Student: The target is the integron cassette protein Hfx-Cass5 domain-containing protein from Shewanella, possibly just one domain of it.

Target sequence: MEVIERVEILENNQLIVVLASGGDPSYQYIYREAAEVNWDNNLKAFKSPPPREWSHSDWFHHIIKVAKNCSINLSLNNETTWVNIPNNVKEQMLVCKNT

Starting nanobody, numbered sequentially: EVQLVESGGGLVQPGGSLRLSCVGSGRLFRYSDVGWYRQAPGQEPEFLARITYFEKITYADSVKGRFTISRDLAKSTVYLQMDYLKPEDTAVYYCNAESKAGGWDAWGQGTQVTVSS

Predicted complex (target, then binder):
Amino acid sequence: MEVIERVEILENNQLIVVLASGGDPSYQYIYREAAEVNWDNNLKAFKSPPPREWSHSDWFHHIIKVAKNCSINLSLNNETTWVNIPNNVKEQMLVCKNT
Amino acid sequence: EVQLVESGGGLVQPGGSLRLSCVGSGRLFRYSDVGWYRQAPGQEPEFLARITYFEKITYADSVKGRFTISRDLAKSTVYLQMDYLKPEDTAVYYCNAESKAGGWDAWGQGTQVTVSS
Repeated sequence: MEVIERVEILENNQLIVVLASGGDPSYQYIYREAAEVNWDNNLKAFKSPPPREWSHSDWFHHIIKVAKNCSINLSLNNETTWVNIPNNVKEQMLVCKNT
Repeated sequence: EVQLVESGGGLVQPGGSLRLSCVGSGRLFRYSDVGWYRQAPGQEPEFLARITYFEKITYADSVKGRFTISRDLAKSTVYLQMDYLKPEDTAVYYCNAESKAGGWDAWGQGTQVTVSS
């Protein structure tokens, strides 16, 4: 279980999901899913490209699913910080898309 | 690259059932939207059902209540359960996979469904 410390939209419009633990070096291998989710070891975060047709909330849920396919379970909590995330986008990110 | 193979078609009597399978190869299949379409000779293709990557399901009115789409990610397979089949359902059935994030799409080669007495 990996706790999400921060969710942030960067100035270049990329979404990052920063891990409270600082992650693990093996997280770099997420690129093998070929799903445009990468591990940034300097930011200690999973990172999307700038959105094309998907919204930032779609990319957020995609990051969680790609990580889960790599056996990395990401979770939000009450201490998660939200940087440069409009309230409506945050609400969309908080919707659980399990089935 | 994603490749799709349909199966499960065949001859069935009216009122019968068939389950079609769309097996996707390639790692990106699990991140795709998958749809079922059919085409009878001399007709335009008809949309039937779609399950999105985020698991939203949509049906065409013509099949709602009779067809059920589902997805098994562990088997890389999307199913179309077809119940209460009618002669009008006779067609070649195709699956399609696409990703808005990845800018790609793929089609299967089709499987024949024939509903006849």

All structures and changes in binding here are computed, not measured.

If you tried Leu28Phe + Glu55Gly + Ala101Phe in the binder, what would you anticipate?

Tutor: A predicted decline. In the parent, Leu28 rests on target Ala34 and Glu55 on target Thr99, while Ala101, in CDR3, meets target Trp54 and Trp59 and hydrogen-bonds through its backbone to target Arg52. The mutant cannot be placed reliably. Phenylalanine may crowd the tryptophans, but no mutation is isolated.

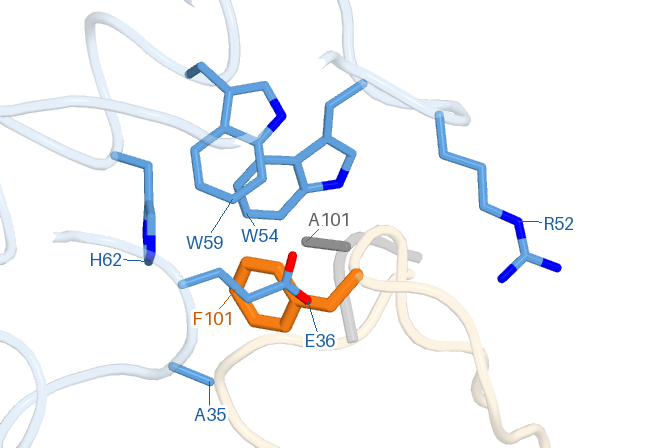
Ala101Phe near target Trp54 and Trp59, with old side chains gray, new ones orange and target residues blue. Dashes in these pictures mark polar contacts in a single prediction; the text goes by what most predictions agree on, which may be fewer bonds.

Student: Should Ala101Pro go into the affinity-maturation round?

Tutor: Yes, it is predicted to boost binding. Proline keeps target Trp54, trading the Arg52 and Trp59 contacts for target Ala35 and His62. The binder's Lys100 gains a salt bridge to target Glu53 and contact with Trp54. The compact ring probably stiffens CDR3 and suits the aromatic surface. This becomes the parent sequence.

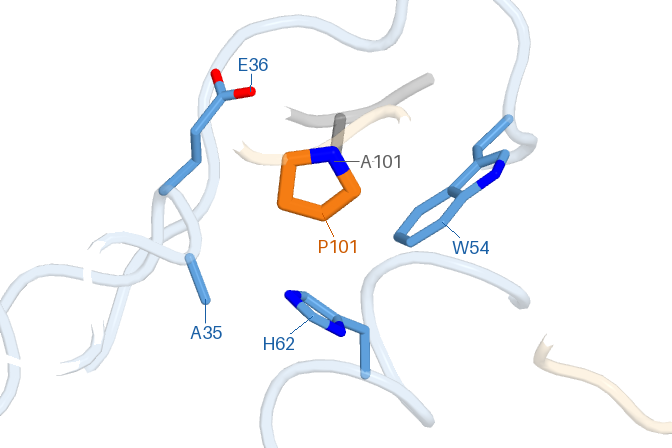
Ala101Pro near target Ala35, Trp54 and His62, with the old binder laid onto the new pose.

Student: True or false: Glu55Asp + Gly102Arg + Trp104Thr makes a weaker binder.

Tutor: True, it is predicted to be weaker. Glu55 only grazed target Asn98, Gly102 brushed target Glu36, and Trp104 had no lasting contact. Arginine might have paired with Glu36, but no dependable pose emerges, and the old contacts don't explain why.

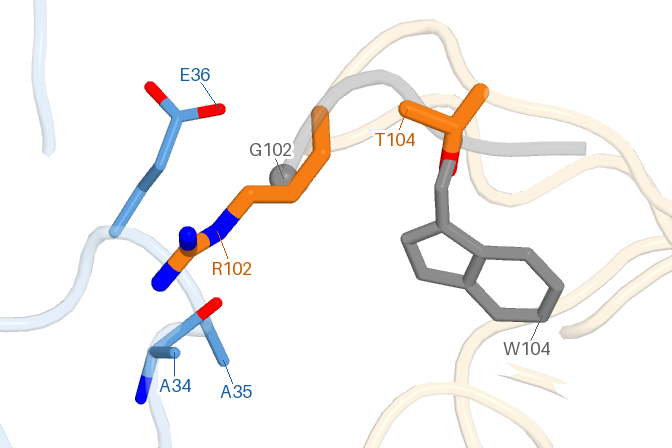
Gly102Arg + Trp104Thr laid onto the parent's pose, with target Ala34, Ala35 and Glu36.

Student: Should Leu28Asp + Glu55Asp + Asp105Glu be considered a downgrade from the parent sequence?

Tutor: Yes, a predicted downgrade. All three positions touch the target lightly or not at all, before and after, but CDR1 rearranges. The binder's Arg30 leaves target Asn69 for a salt bridge with target Glu33, and its Tyr31 shifts from target Ala35 to Glu33 and Ala34. Placing Asp28 near the acidic Glu33 may contribute.

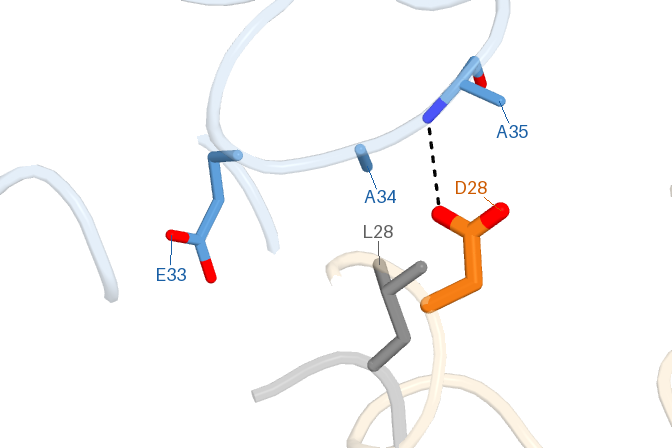
Leu28Asp beside target Glu33, Ala34 and Ala35.

Student: Is Leu28Lys + Tyr31Ala + Gly102Val an upgrade?

Tutor: No, a large predicted downgrade, with no trustworthy pose. Leu28 and Gly102 were peripheral, but Tyr31 hydrogen-bonded to target Glu33 and Asn69 and lay against target Ala35, His62 and Val66. Alanine has neither ring nor hydroxyl, making it the likeliest cause, though unproven.

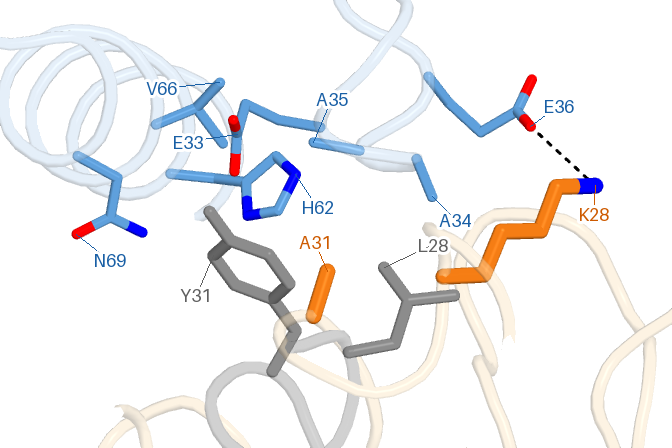
Tyr31Ala + Leu28Lys with target Glu33, His62, Val66 and Asn69.

Student: Is Leu28Phe + Tyr53Phe + Pro101Met better, worse or the same?

Tutor: Much worse in the prediction, and its placement is uncertain. Tyr53, in CDR2, sat against target Trp54, His62 and Lys65; phenylalanine lacks the hydroxyl that presumably bonded to His62. Methionine also replaces proline's rigid ring with a long, flexible chain. Either could matter, as could the bulkier Phe28.

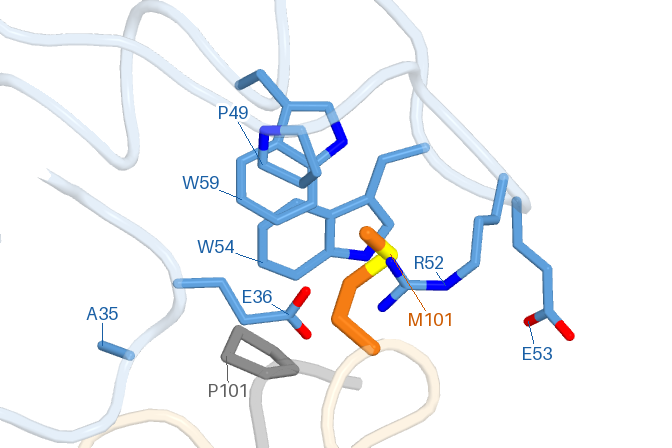
Pro101Met laid onto the parent's pose, near target Ala35, Trp54 and Trp59.

Student: What would you anticipate from Arg27Asn + Arg30His + Phe54Asn?

Tutor: A steep predicted decline, with no reliable pose. Arg27 formed a salt bridge with target Glu33, Arg30 hydrogen-bonded to target Asn69, and the binder's Phe54 covered target Trp54 and Asp58. Losing two long cationic side chains and an aromatic ring together probably strips away too much.

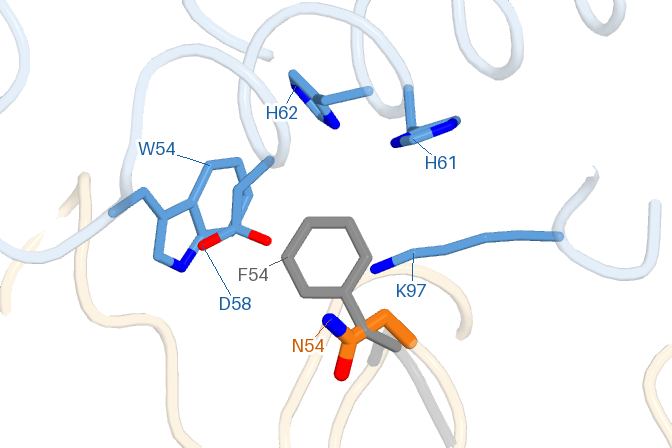
Phe54Asn laid onto the parent's pose, near target Trp54 and Asp58.

Student: Should Glu55Ser + Ser99Tyr + Gly102Ile go into the maturation round?

Tutor: Yes, predicted binding rises greatly. Ser99 had no stable contact, whereas tyrosine lies on target Ala35 and hydrogen-bonds to its backbone and to target His62. Ile102 settles against target Glu36, Ser55 stays clear, and the binder's Tyr31 adds packing with target Glu33. The larger CDR3 side chains seem to fill unused space. All three mutations enter the parent sequence.

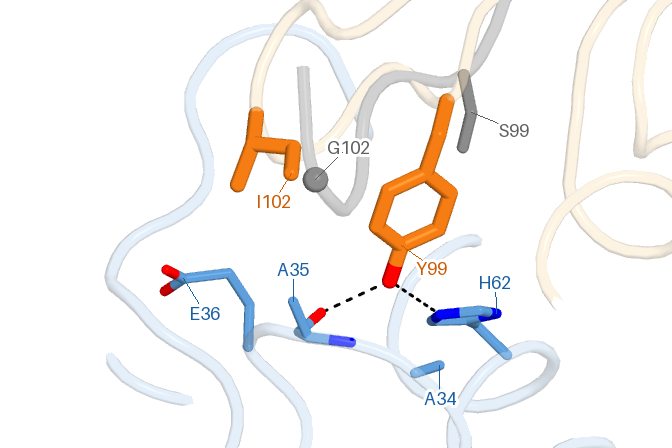
Ser99Tyr + Gly102Ile with target Ala35, Glu36 and His62.

Student: True or false: Arg30Gly + Lys100Asn + Pro101Asp weakens binding.

Tutor: True, sharply, by prediction, and no pose is convincing. Arg30 touched target Asn69, and Lys100 paired with target Glu53. Pro101 in this parent nestles against target Glu36, Trp54 and Trp59, its backbone bonded to target Arg52. Aspartate among tryptophans and glutamates is plausibly costly, though the other mutations may share the blame.

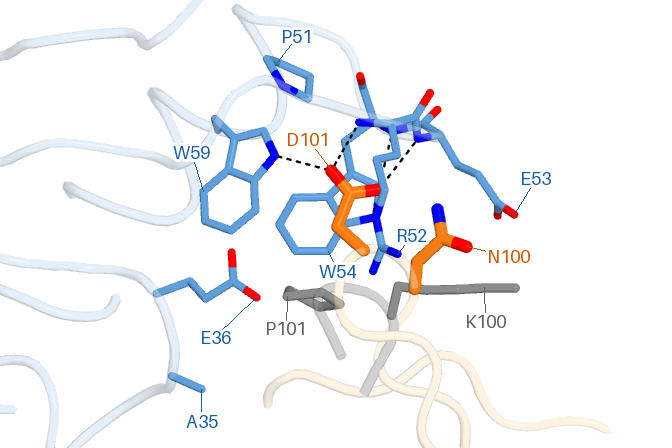
Pro101Asp + Lys100Asn near target Glu36, Glu53, Trp54 and Trp59.

Student: Should Tyr99Asn count as a downgrade?

Tutor: Yes, a large one in the model. Asparagine touches target Trp54 but loses both hydrogen bonds and the packing on target Ala35. The binder's Arg27 also loses its salt bridge to target Glu33. A short polar group apparently cannot span the gap as tyrosine does.

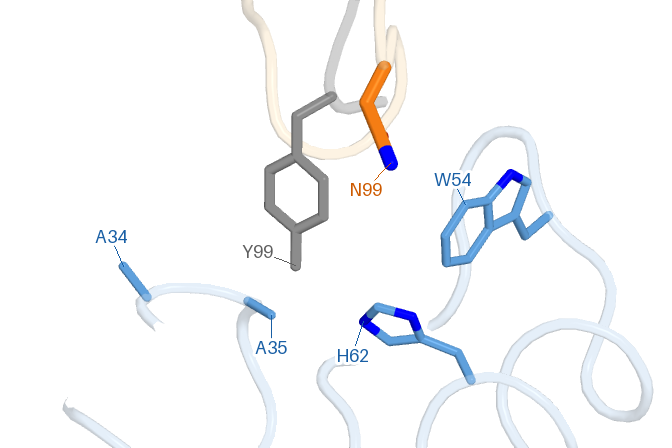
Tyr99Asn with target Ala35, Trp54 and His62.

Student: Is Tyr99Ser an upgrade?

Tutor: No, a predicted downgrade. The restored serine only skims target Trp54, abandoning Ala35 and His62, and the binder's Lys100 loses its salt bridge to target Glu53. This reversion credits tyrosine with at least part of the earlier gain. The contacts leave unclear why serine costs less than asparagine.

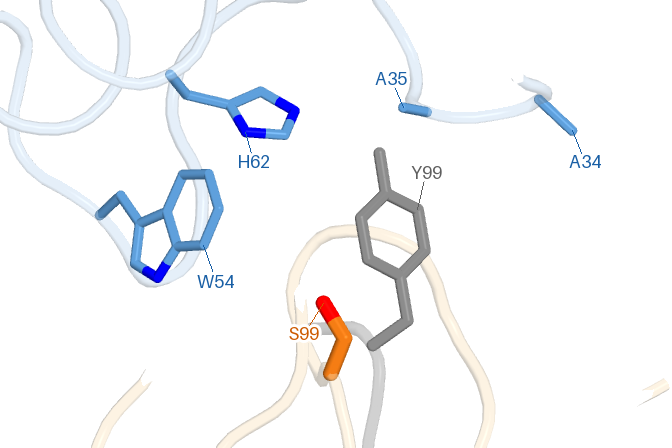
Tyr99Ser with target Ala35, Trp54 and His62.

Student: Is Lys56Thr + Lys100Thr + Trp104Thr better, worse or the same?

Tutor: Better, as modelled. Thr100 gives up the salt bridge but fits against target Glu53 and Trp54, so that charge pair appears dispensable. Positions 56 and 104 have no persistent contact either way. The binder's Ile102 gains target Ala35, while its Tyr53 loses target Lys65. These shifts don't clearly explain the gain. The mutant becomes the parent sequence.

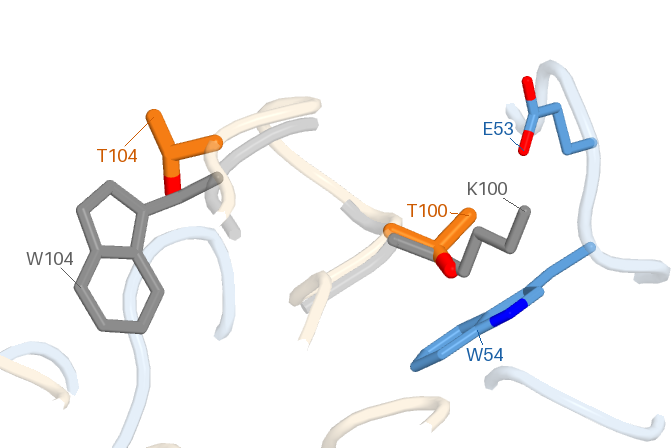
Lys100Thr + Trp104Thr with target Glu53 and Trp54.

Student: What would you anticipate from Arg27His + Phe54Tyr + Pro101Asn?

Tutor: A large predicted decline, without a credible pose. Histidine, shorter and mostly neutral, is unlikely to keep Arg27's salt bridge to target Glu33. Tyr54 adds a hydroxyl near target Trp54 and Asp58, and Asn101 puts a polar amide where proline met the target's tryptophans. Their effects can't be separated.

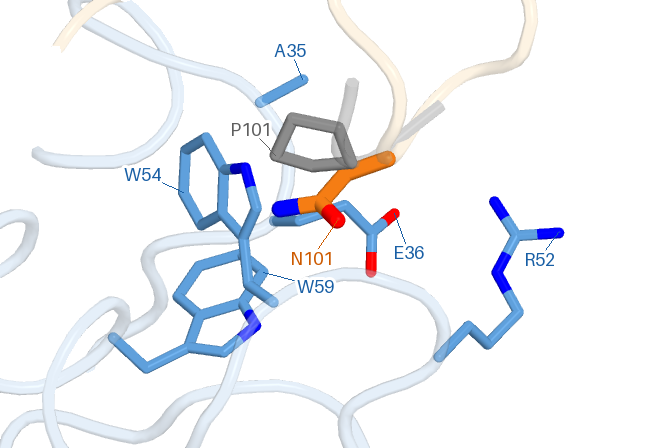
Pro101Asn laid onto the parent's pose, near target Arg52, Trp54 and Trp59.

Student: Should Tyr99Asp go into the maturation round?

Tutor: No, it is predicted to undermine binding severely, leaving the pose unresolved. Tyrosine packed against and hydrogen-bonded to target Ala35 and His62. Like asparagine and serine, aspartate probably lacks the reach, and it brings negative charge toward target Glu53.

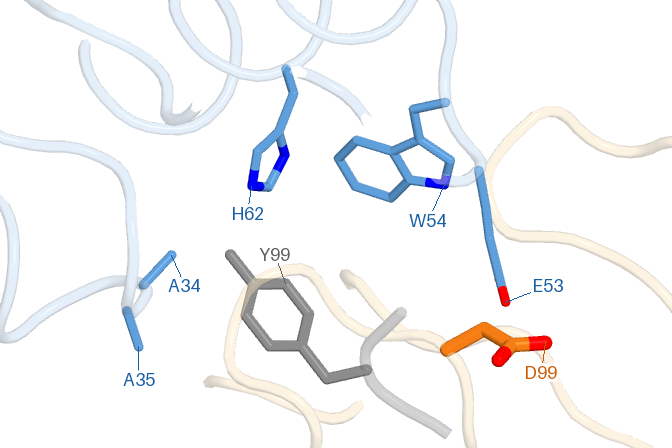
Tyr99Asp laid onto the parent's pose, near target Ala35, Glu53 and His62.

Student: True or false: Leu28Ser makes a weaker binder.

Tutor: True, according to the prediction. Leucine rested on target Ala34, while serine holds no contact, and the binder's Tyr53 regaining target Lys65 doesn't compensate. Even this small nonpolar contact seems useful.

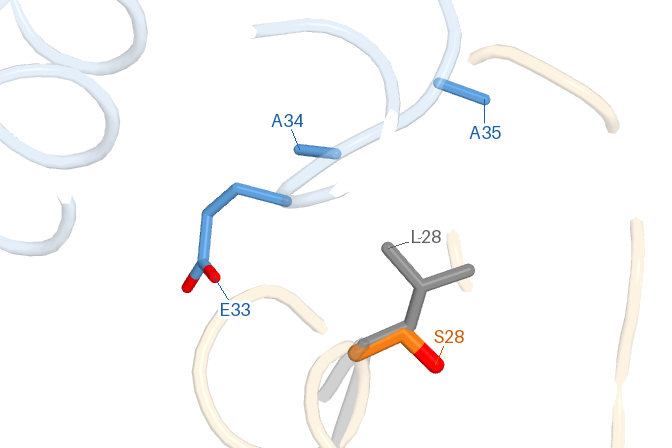
Leu28Ser beside target Glu33, Ala34 and Ala35.

Student: Is Tyr31Phe + Tyr99Ser + Pro101Phe a downgrade?

Tutor: Yes, a large predicted one, with no secure placement. Phe31 lacks the hydroxyl that likely bonded to target Glu33 and Asn69, Ser99 drops the ring reaching target Ala35 and His62, and Phe101 may crowd the target's tryptophans. Only Tyr99Ser has a cost shown separately.

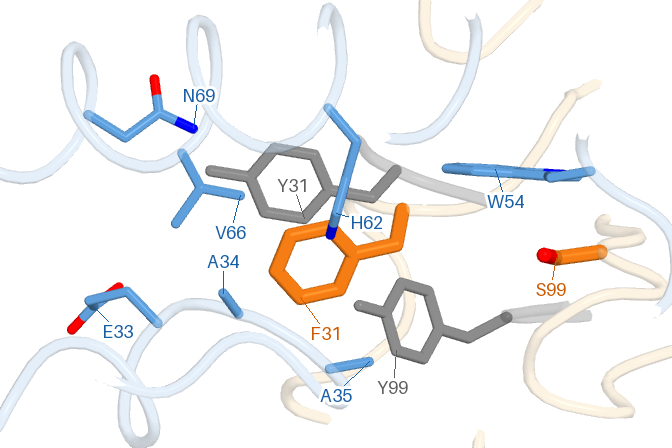
Tyr31Phe + Tyr99Ser with target Glu33, Ala35, His62 and Asn69.

Student: Which design comes out best?

Tutor: The one carrying Glu55Ser + Lys56Thr + Ser99Tyr + Lys100Thr + Ala101Pro + Gly102Ile + Trp104Thr. It has a confident modelled interface and is predicted to bind far better than the start.

Final sequence: EVQLVESGGGLVQPGGSLRLSCVGSGRLFRYSDVGWYRQAPGQEPEFLARITYFSTITYADSVKGRFTISRDLAKSTVYLQMDYLKPEDTAVYYCNAEYTPIGTDAWGQGTQVTVSS

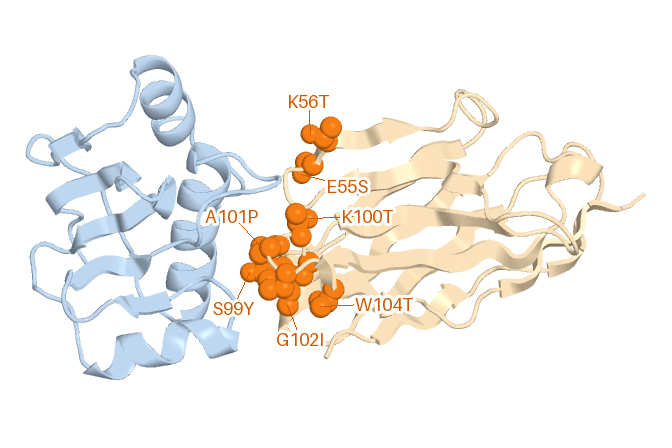
The final complex, target pale blue and binder pale orange, with side chains that differ from the start as orange spheres.

Student: What does this target want from a binder?

Tutor: The predictions favor rings and nonpolar packing, secured by hydrogen bonds. Single mutations best support Tyr99 bridging target Ala35 and His62, Pro101 against the target's tryptophans, and Leu28 on target Ala34.

Contacts and combined mutants also favor Tyr31 bonding to target Glu33 and Asn69, Tyr53 to target His62, Phe54 lying on target Trp54, Arg27 pairing with target Glu33, and Ile102 covering target Ala35 and Glu36. Position 100 needs no positive charge; threonine serves.

Avoid short polar or acidic residues at binder positions 28 and 99. Less certainly, since they changed only in combinations, avoid bulky or polar replacements for Pro101 and removing the hydroxyls of Tyr31 and Tyr53.